# A minibinder against a Campylobacterales DUF4180 protein

The binder covers a target surface formed by one face of a helix and the neighboring strands and loops, where aromatic and aliphatic side chains lie among charged ones. The target is a DUF4180 domain-containing protein from Campylobacterales. All structures and outcomes here are computed predictions, untested by experiment.

Target sequence: MKELSATDLKFAFEQDIRMALYTLDRYNIEANLALVACDDYDIDKAHLMESVRQSDVIKKVNDHYIAVLFTFVDHIGAGRALEKLVNLYEEFHLKGSLIILKKGETVEEVCDRLLKANHIIHQDPNTKIFNEFEYASTL

Starting binder, 79 residues: SEEEREEMREALRYYAERAERYSDDAANGLIRLLRVFEKEAREAGDEESLELIKDLLKQVKRVRRRNRRERRRRGRRRQ

Folding the sequences together gives this model.
Amino acid sequence: MKELSATDLKFAFEQDIRMALYTLDRYNIEANLALVACDDYDIDKAHLMESVRQSDVIKKVNDHYIAVLFTFVDHIGAGRALEKLVNLYEEFHLKGSLIILKKGETVEEVCDRLLKANHIIHQDPNTKIFNEFEYASTL
Amino acid sequence: SEEEREEMREALRYYAERAERYSDDAANGLIRLLRVFEKEAREAGDEESLELIKDLLKQVKRVRRRNRRERRRRGRRRQ
Repeated sequence: MKELSATDLKFAFEQDIRMALYTLDRYNIEANLALVACDDYDIDKAHLMESVRQSDVIKKVNDHYIAVLFTFVDHIGAGRALEKLVNLYEEFHLKGSLIILKKGETVEEVCDRLLKANHIIHQDPNTKIFNEFEYASTL
Repeated sequence: SEEEREEMREALRYYAERAERYSDDAANGLIRLLRVFEKEAREAGDEESLELIKDLLKQVKRVRRRNRRERRRRGRRRQ
């Protein structure tokens, strides 16, 4: 339904993803990347900044998608932030996908995994969030 | 290697452009990373990176001081 390409993601986020991979690969700094889908709504980034830490990178990818790179936070914290965003802004009918970057990945591989996660969440009308890893600390 | 030094300098420039907006937790995380960068740059004799690290540490510490000031203001229930 909502169109998204690897080119769109790379145009918006390549430098940020490359940096996240660099710090992950050499220094074990965990990096988490989320994609937020909204129906035909152009999400106001300022509206979302209140629910996202100032250190996180949030960028509009196209008219239907924004992406959030969570820095200096683990996948548990990133998952909580994404859940808060999707639930707080229910009127925008948000769906979210969250991946954790893996050591040795390329920018292309990260983008491909995020697109696959986005595809998965759009096949399930009852789930608002696809998180690649369980959030064990909240159980 | 020269490639590794340039990667570090690119990272330092990346963070310098963004650190002004950092929360207290992110500023602390960046300071810890900068200390690792500093050790590596010294071992490599990379004076250019050491200068960038010095400048960024000053910026991030300033951001952290600003954040603490703002937190105290909110704690006082300012009108």

Replacements are always in the binder. Each mutant is made from, and compared with, the incumbent, the best design so far; its replacements are kept only if it ranks higher.

## The binder's two helices and connecting loop

Problem: What happens with Tyr15 to His, Tyr22 to Lys and Phe37 to Arg?

Solution: The mutant ranks far lower, with no reliable placement on the target. The original rings pack against target residues including Tyr27 and Phe72, so polar substitutes probably remove useful hydrophobic contact.

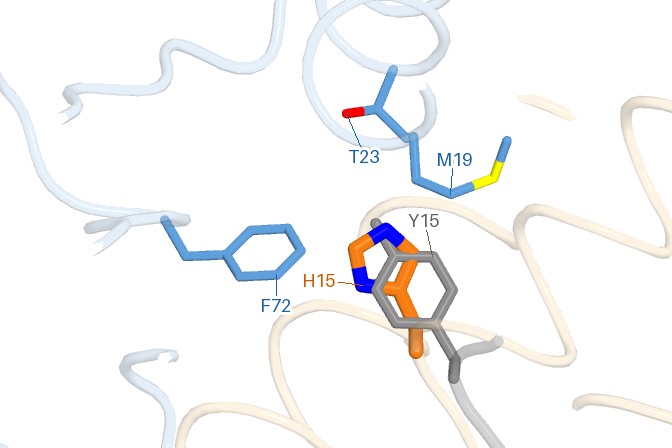
Tyr15 to His (old side chain gray, new orange) with target Met19, Thr23 and Phe72 (blue). Dashes in these pictures mark polar contacts in a single prediction; the text goes by what most predictions agree on, which may be fewer bonds.

Problem: How do Glu10 to Gln, Arg21 to Val and Leu33 to Lys fare?

Solution: They are predicted to impair binding severely, leaving the pose uncertain. Leu33 packs against target Tyr27, where a charged lysine may be costly to bury.

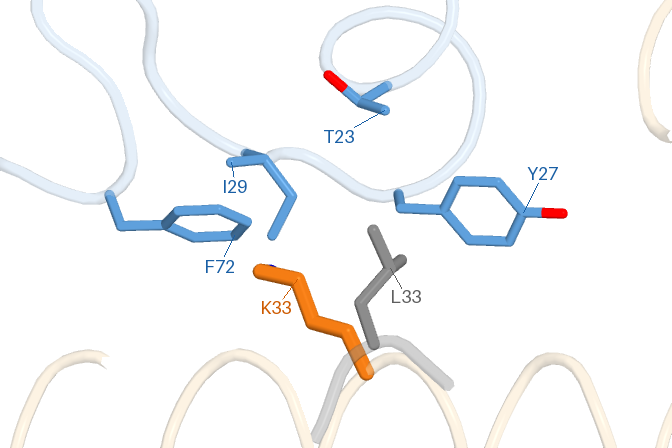
Leu33 to Lys, overlaid on the earlier pose, with target Thr23, Tyr27, Ile29 and Phe72.

Problem: What follows from Tyr14 to Leu, Tyr15 to His and Arg21 to Lys?

Solution: This is a much poorer predicted binder, with no dependable pose. Smaller side chains may fail to cover target Met19, Thr23 and Phe72 as the tyrosines do.

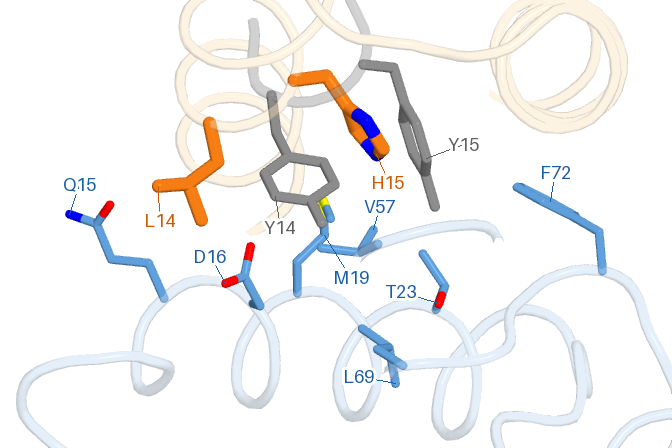
Tyr14 to Leu and Tyr15 to His near target Asp16, Met19, Thr23 and Phe72.

Problem: Where do Tyr14 to Trp, Arg18 to Val and Ala26 to Gln leave the design?

Solution: It ranks higher and becomes the incumbent. Trp14 keeps tyrosine's hydrogen bond to target Asp16, while its larger ring reaches target Leu69 and Thr71. Val18 packs against target Val57, giving up arginine's bonds to target Gln15 and Asp16 but removing a positive charge near target Lys59. Where alanine hardly made contact, Gln26 hydrogen-bonds to the target's Thr71 backbone and lies against its Phe72 and Val73. Any of these could contribute.

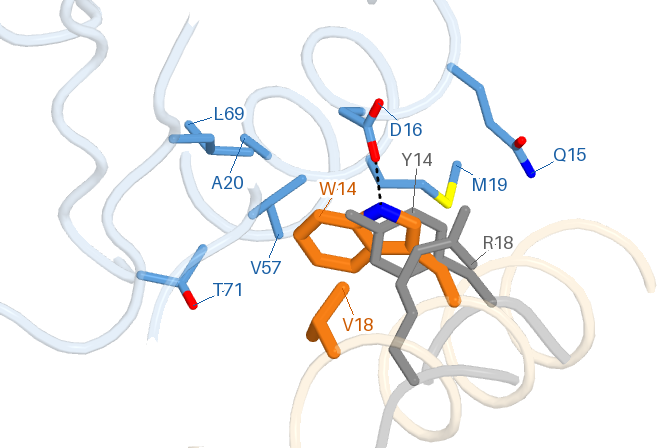
Tyr14 to Trp and Arg18 to Val near target Asp16, Met19, Val57, Leu69 and Thr71.

## Around target Tyr27 and Phe72

Problem: What is the effect of Ala11 to Arg, Leu33 to Phe and Phe37 to Ala?

Solution: Predicted binding is much weaker, and the pose is unresolved. Arginine may crowd target Tyr22, while alanine probably cannot replace Phe37 against target Tyr27.

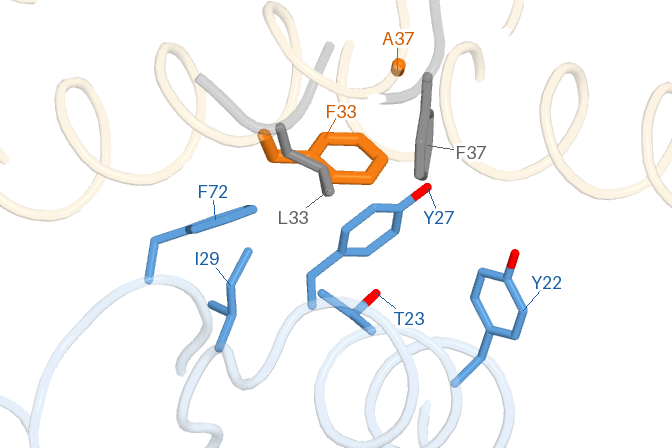
Leu33 to Phe and Phe37 to Ala near target Tyr22, Tyr27 and Phe72.

Problem: How does a mutant with Val18 to Trp, Gly29 to Tyr and Glu40 to Tyr compare?

Solution: It ranks far lower and cannot be placed confidently. The bulky rings may not fit beside target Val57 and Phe72, and tyrosine cannot reproduce Glu40's salt bridge to target Arg26.

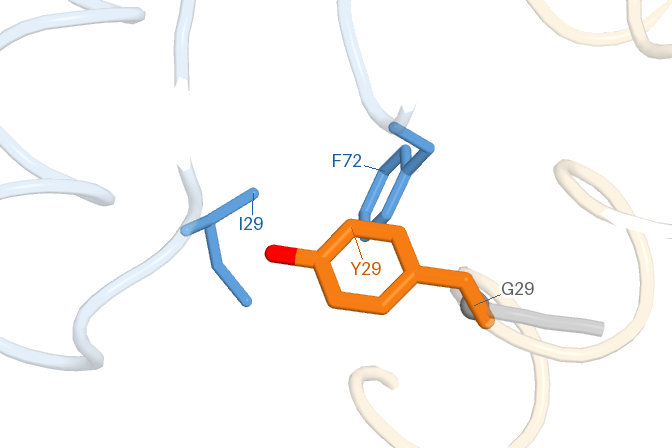
Gly29 to Tyr, overlaid on the earlier pose, with target Ile29 and Phe72.

Problem: What do Arg21 to Pro, Leu30 to His and Leu33 to Tyr do?

Solution: They make a far poorer predicted binder, of uncertain pose. Both leucines touch target Phe72, where more polar rings may fit badly; proline may also distort the binder's loop.

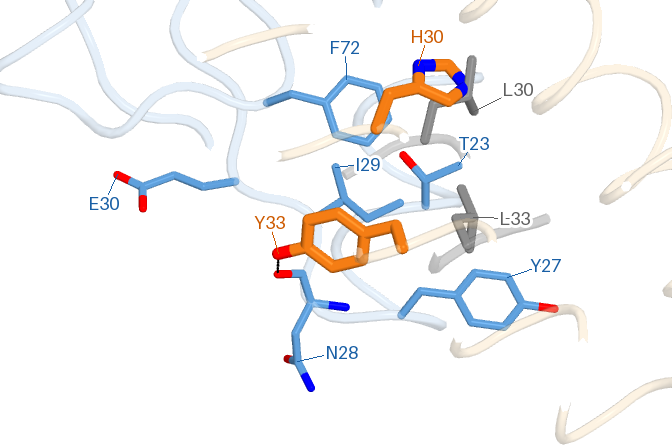
Leu33 to Tyr and Leu30 to His near target Tyr27, Ile29 and Phe72.

## Along the target helix

Problem: Do Glu7 to Ile, Met8 to Phe and Glu10 to Asp help or hurt?

Solution: The mutant ranks lower. Ile7 still meets target Tyr22, but the shorter Asp10 loses the salt bridge to target Arg18. Phe8 reaches target Tyr27 as Leu33 and Val36 leave it, and Glu40 loses its salt bridge, suggesting that the binder's second helix shifts.

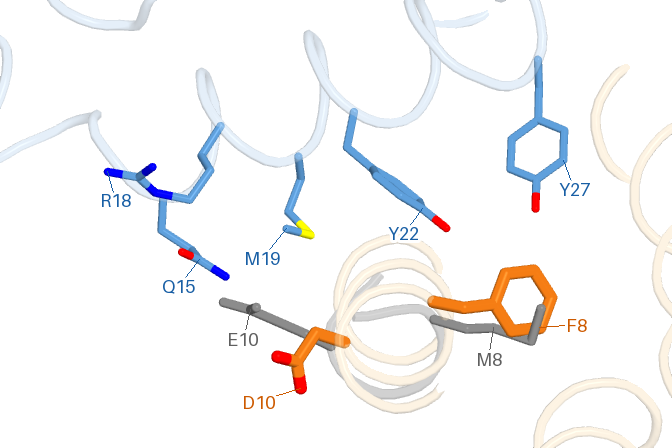
Glu10 to Asp and Met8 to Phe near target Arg18, Met19, Tyr22 and Tyr27.

Problem: What comes of Ala11 to Leu, Tyr22 to Asn and Gly29 to Leu?

Solution: Binding is predicted to be much weaker, with no trustworthy pose. The incumbent's Tyr22 hydrogen-bonds to target Thr71 and touches target Phe72. Asparagine may fall short of them, and the leucines may crowd the interface.

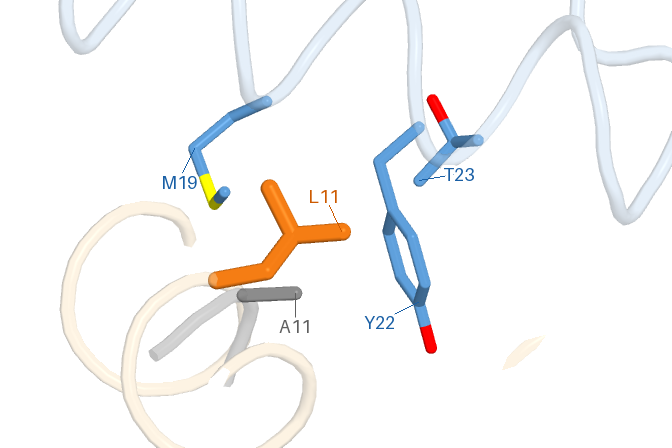
Ala11 to Leu, overlaid on the earlier pose, with target Met19, Tyr22 and Thr23.

Problem: How do Glu7 to Asp, Ala11 to Leu and Leu30 to Met fare?

Solution: The design ranks far lower. Leu11 adds contact with target Met19 and Thr23, and Met30 retains target Phe72, but Asp7 leaves target Tyr22. Contacts with target Thr71 and Val73 are also lost, perhaps because the larger Leu11 props the binder away.

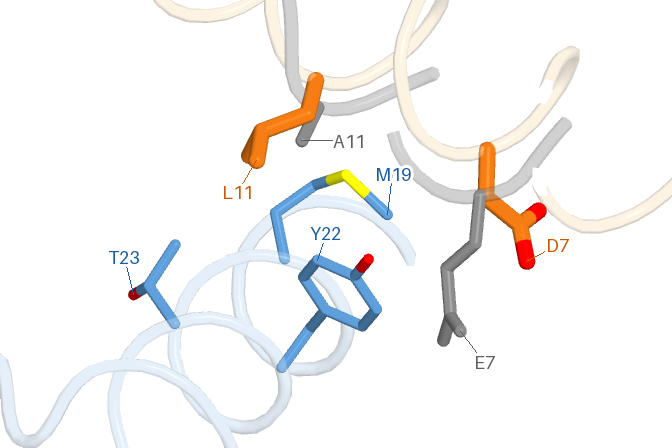
Ala11 to Leu and Glu7 to Asp near target Met19, Tyr22 and Thr23.

Problem: What about Met8 to Phe, Ala11 to His and Gly29 to Ala?

Solution: These are predicted to impair binding greatly. All three gain contact, including a His11 hydrogen bond to target Thr23, yet Tyr15 loses that threonine and Gln26 loses target Val73. Added bulk may displace more useful packing.

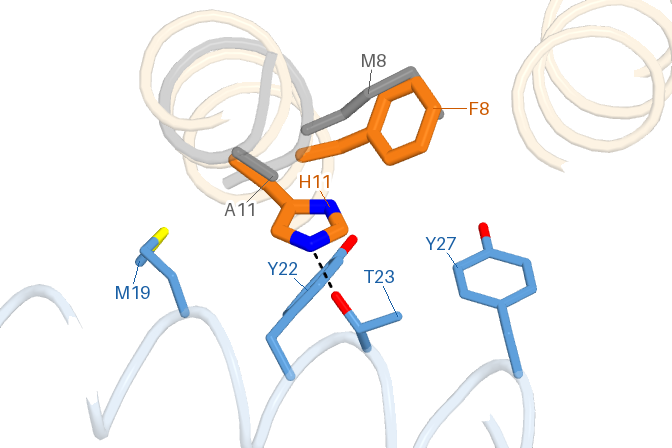
Ala11 to His and Met8 to Phe near target Met19, Tyr22, Thr23 and Tyr27.

Problem: What results from Trp14 to Ser, Arg21 to Asn and Val36 to Met?

Solution: The mutant is a much poorer predicted binder. Of tryptophan's partners, Ser14 keeps only target Met19. Asn21 loses target Gln54 and Ser55, while Met36 stays on target Tyr27. Removing the broad indole ring is a plausible cause.

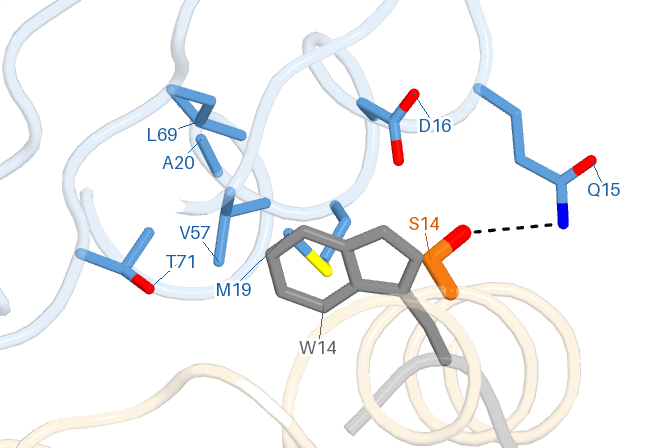
Trp14 to Ser near target Asp16, Met19, Leu69 and Thr71.

Problem: Where does a mutant with Glu10 to Ala, Tyr15 to Ile and Gly29 to Ala rank?

Solution: It ranks far lower, and its placement is unreliable. Ala10 cannot form a salt bridge with target Arg18, and isoleucine may not span target Thr23 and Phe72 as tyrosine does.

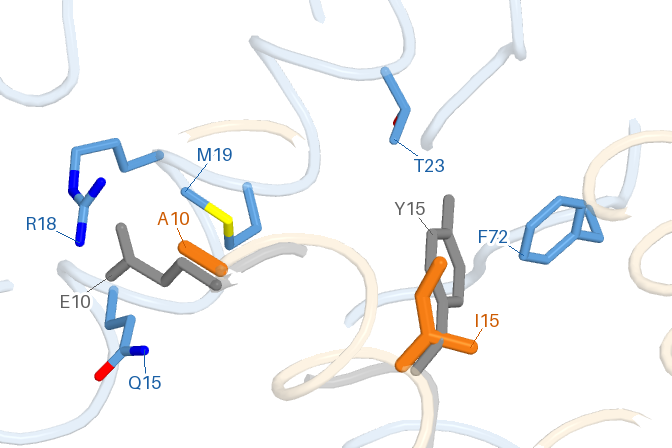
Glu10 to Ala and Tyr15 to Ile near target Arg18, Met19, Thr23 and Phe72.

## The target loops and the interface rim

Problem: What happens with Ala11 to Ser, Tyr22 to Thr and Phe37 to Tyr?

Solution: The design is predicted to bind far more weakly, without a clear pose. Threonine probably cannot reach target Thr71 and Phe72, and the added hydroxyls may sit poorly against target Tyr22 and Tyr27.

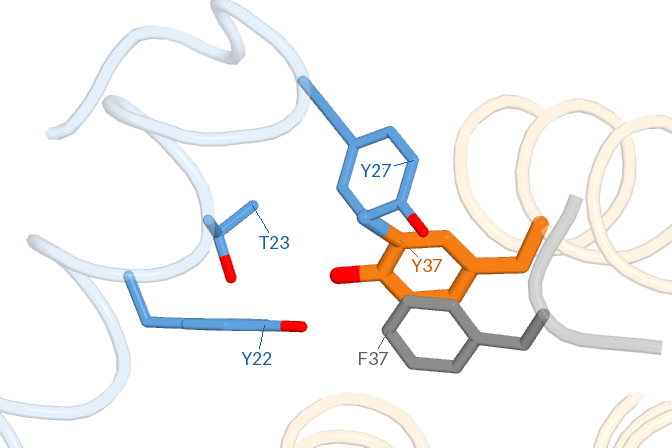
Phe37 to Tyr near target Tyr22, Thr23 and Tyr27.

Problem: How do Glu10 to Phe, Tyr22 to Phe and Gln26 to Asn change things?

Solution: They give a poorer predicted binder. Phe10 keeps target Met19 without the salt bridge. Phe22 keeps target Phe72 but lacks the hydroxyl that bonded to target Thr71. Asn26 retains the backbone hydrogen bond while losing target Phe72 and Val73. These losses may add up.

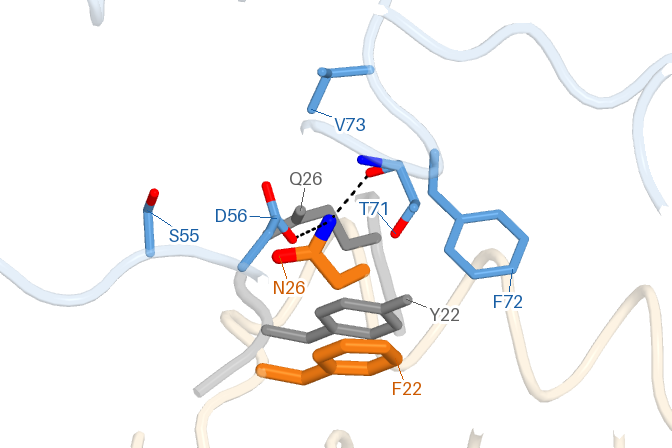
Gln26 to Asn and Tyr22 to Phe near target Ser55, Thr71, Phe72 and Val73.

Problem: What follows from Glu10 to Tyr, Gln26 to Ile and Glu40 to Trp?

Solution: The mutant ranks much lower, with its pose in doubt. The new side chains cannot supply the salt bridges to target Arg18 and Arg26 or the hydrogen bond to the target's Thr71 backbone, which may explain the drop.

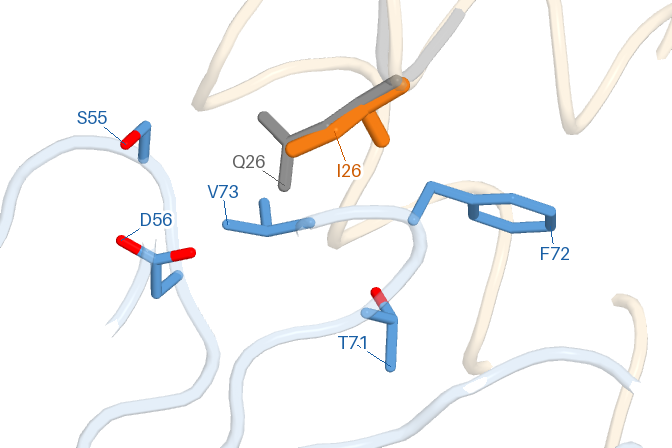
Gln26 to Ile, overlaid on the earlier pose, with target Ser55, Thr71, Phe72 and Val73.

Problem: What is the effect of Glu10 to Gln, Arg21 to Leu and Glu40 to Asp?

Solution: The mutant is predicted to bind more tightly and becomes the incumbent. Gln10 packs against target Met19, Leu21 against target Gln54, and Asp40 keeps the hydrogen bond to target Tyr27. Both glutamates' salt bridges disappear, but binder Glu4 now pairs with target Arg26 and Leu33 gains target Ile29. These exchanges do not clearly explain the gain.

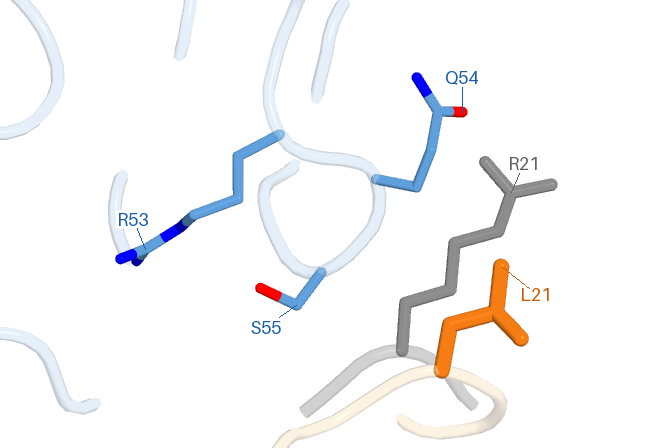
Arg21 to Leu near target Arg53, Gln54 and Ser55.

## The whole interface

The best design ranks far above the start and has a confidently predicted interface. It carries Glu10 to Gln, Tyr14 to Trp, Arg18 to Val, Arg21 to Leu, Ala26 to Gln and Glu40 to Asp.

Final binder: SEEEREEMRQALRWYAEVAELYSDDQANGLIRLLRVFEKDAREAGDEESLELIKDLLKQVKRVRRRNRRERRRRGRRRQ

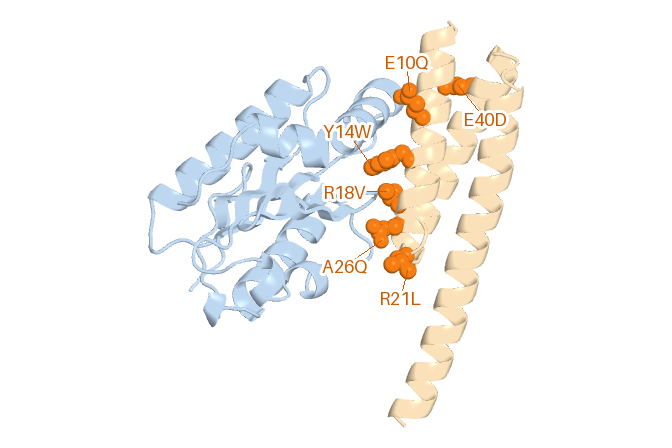
The final complex, target pale blue and binder pale orange, with side chains that differ from the start as orange spheres.

Because replacements come in groups, each position's role is an inference. On the binder's first helix, the predictions favor a large hydrogen-bonding aromatic at 14 against target Asp16, Met19 and Leu69, tyrosine at 15, and a compact hydrophobic residue at 18 against target Val57. Around target Thr71 and Phe72, they favor side chains that both pack and hydrogen-bond, as binder Tyr22 and Gln26 do. Nonpolar Leu30, Leu33, Val36 and Phe37 on the second helix together cover target Phe72, Ile29 and Tyr27.

Salt bridges from binder positions 10 and 40 appear dispensable in the final context. The predictions argue against enlarging binder Ala11 or Gly29, putting charge at 33 or 37, and removing the aromatic rings at 14, 15, 22 or 37.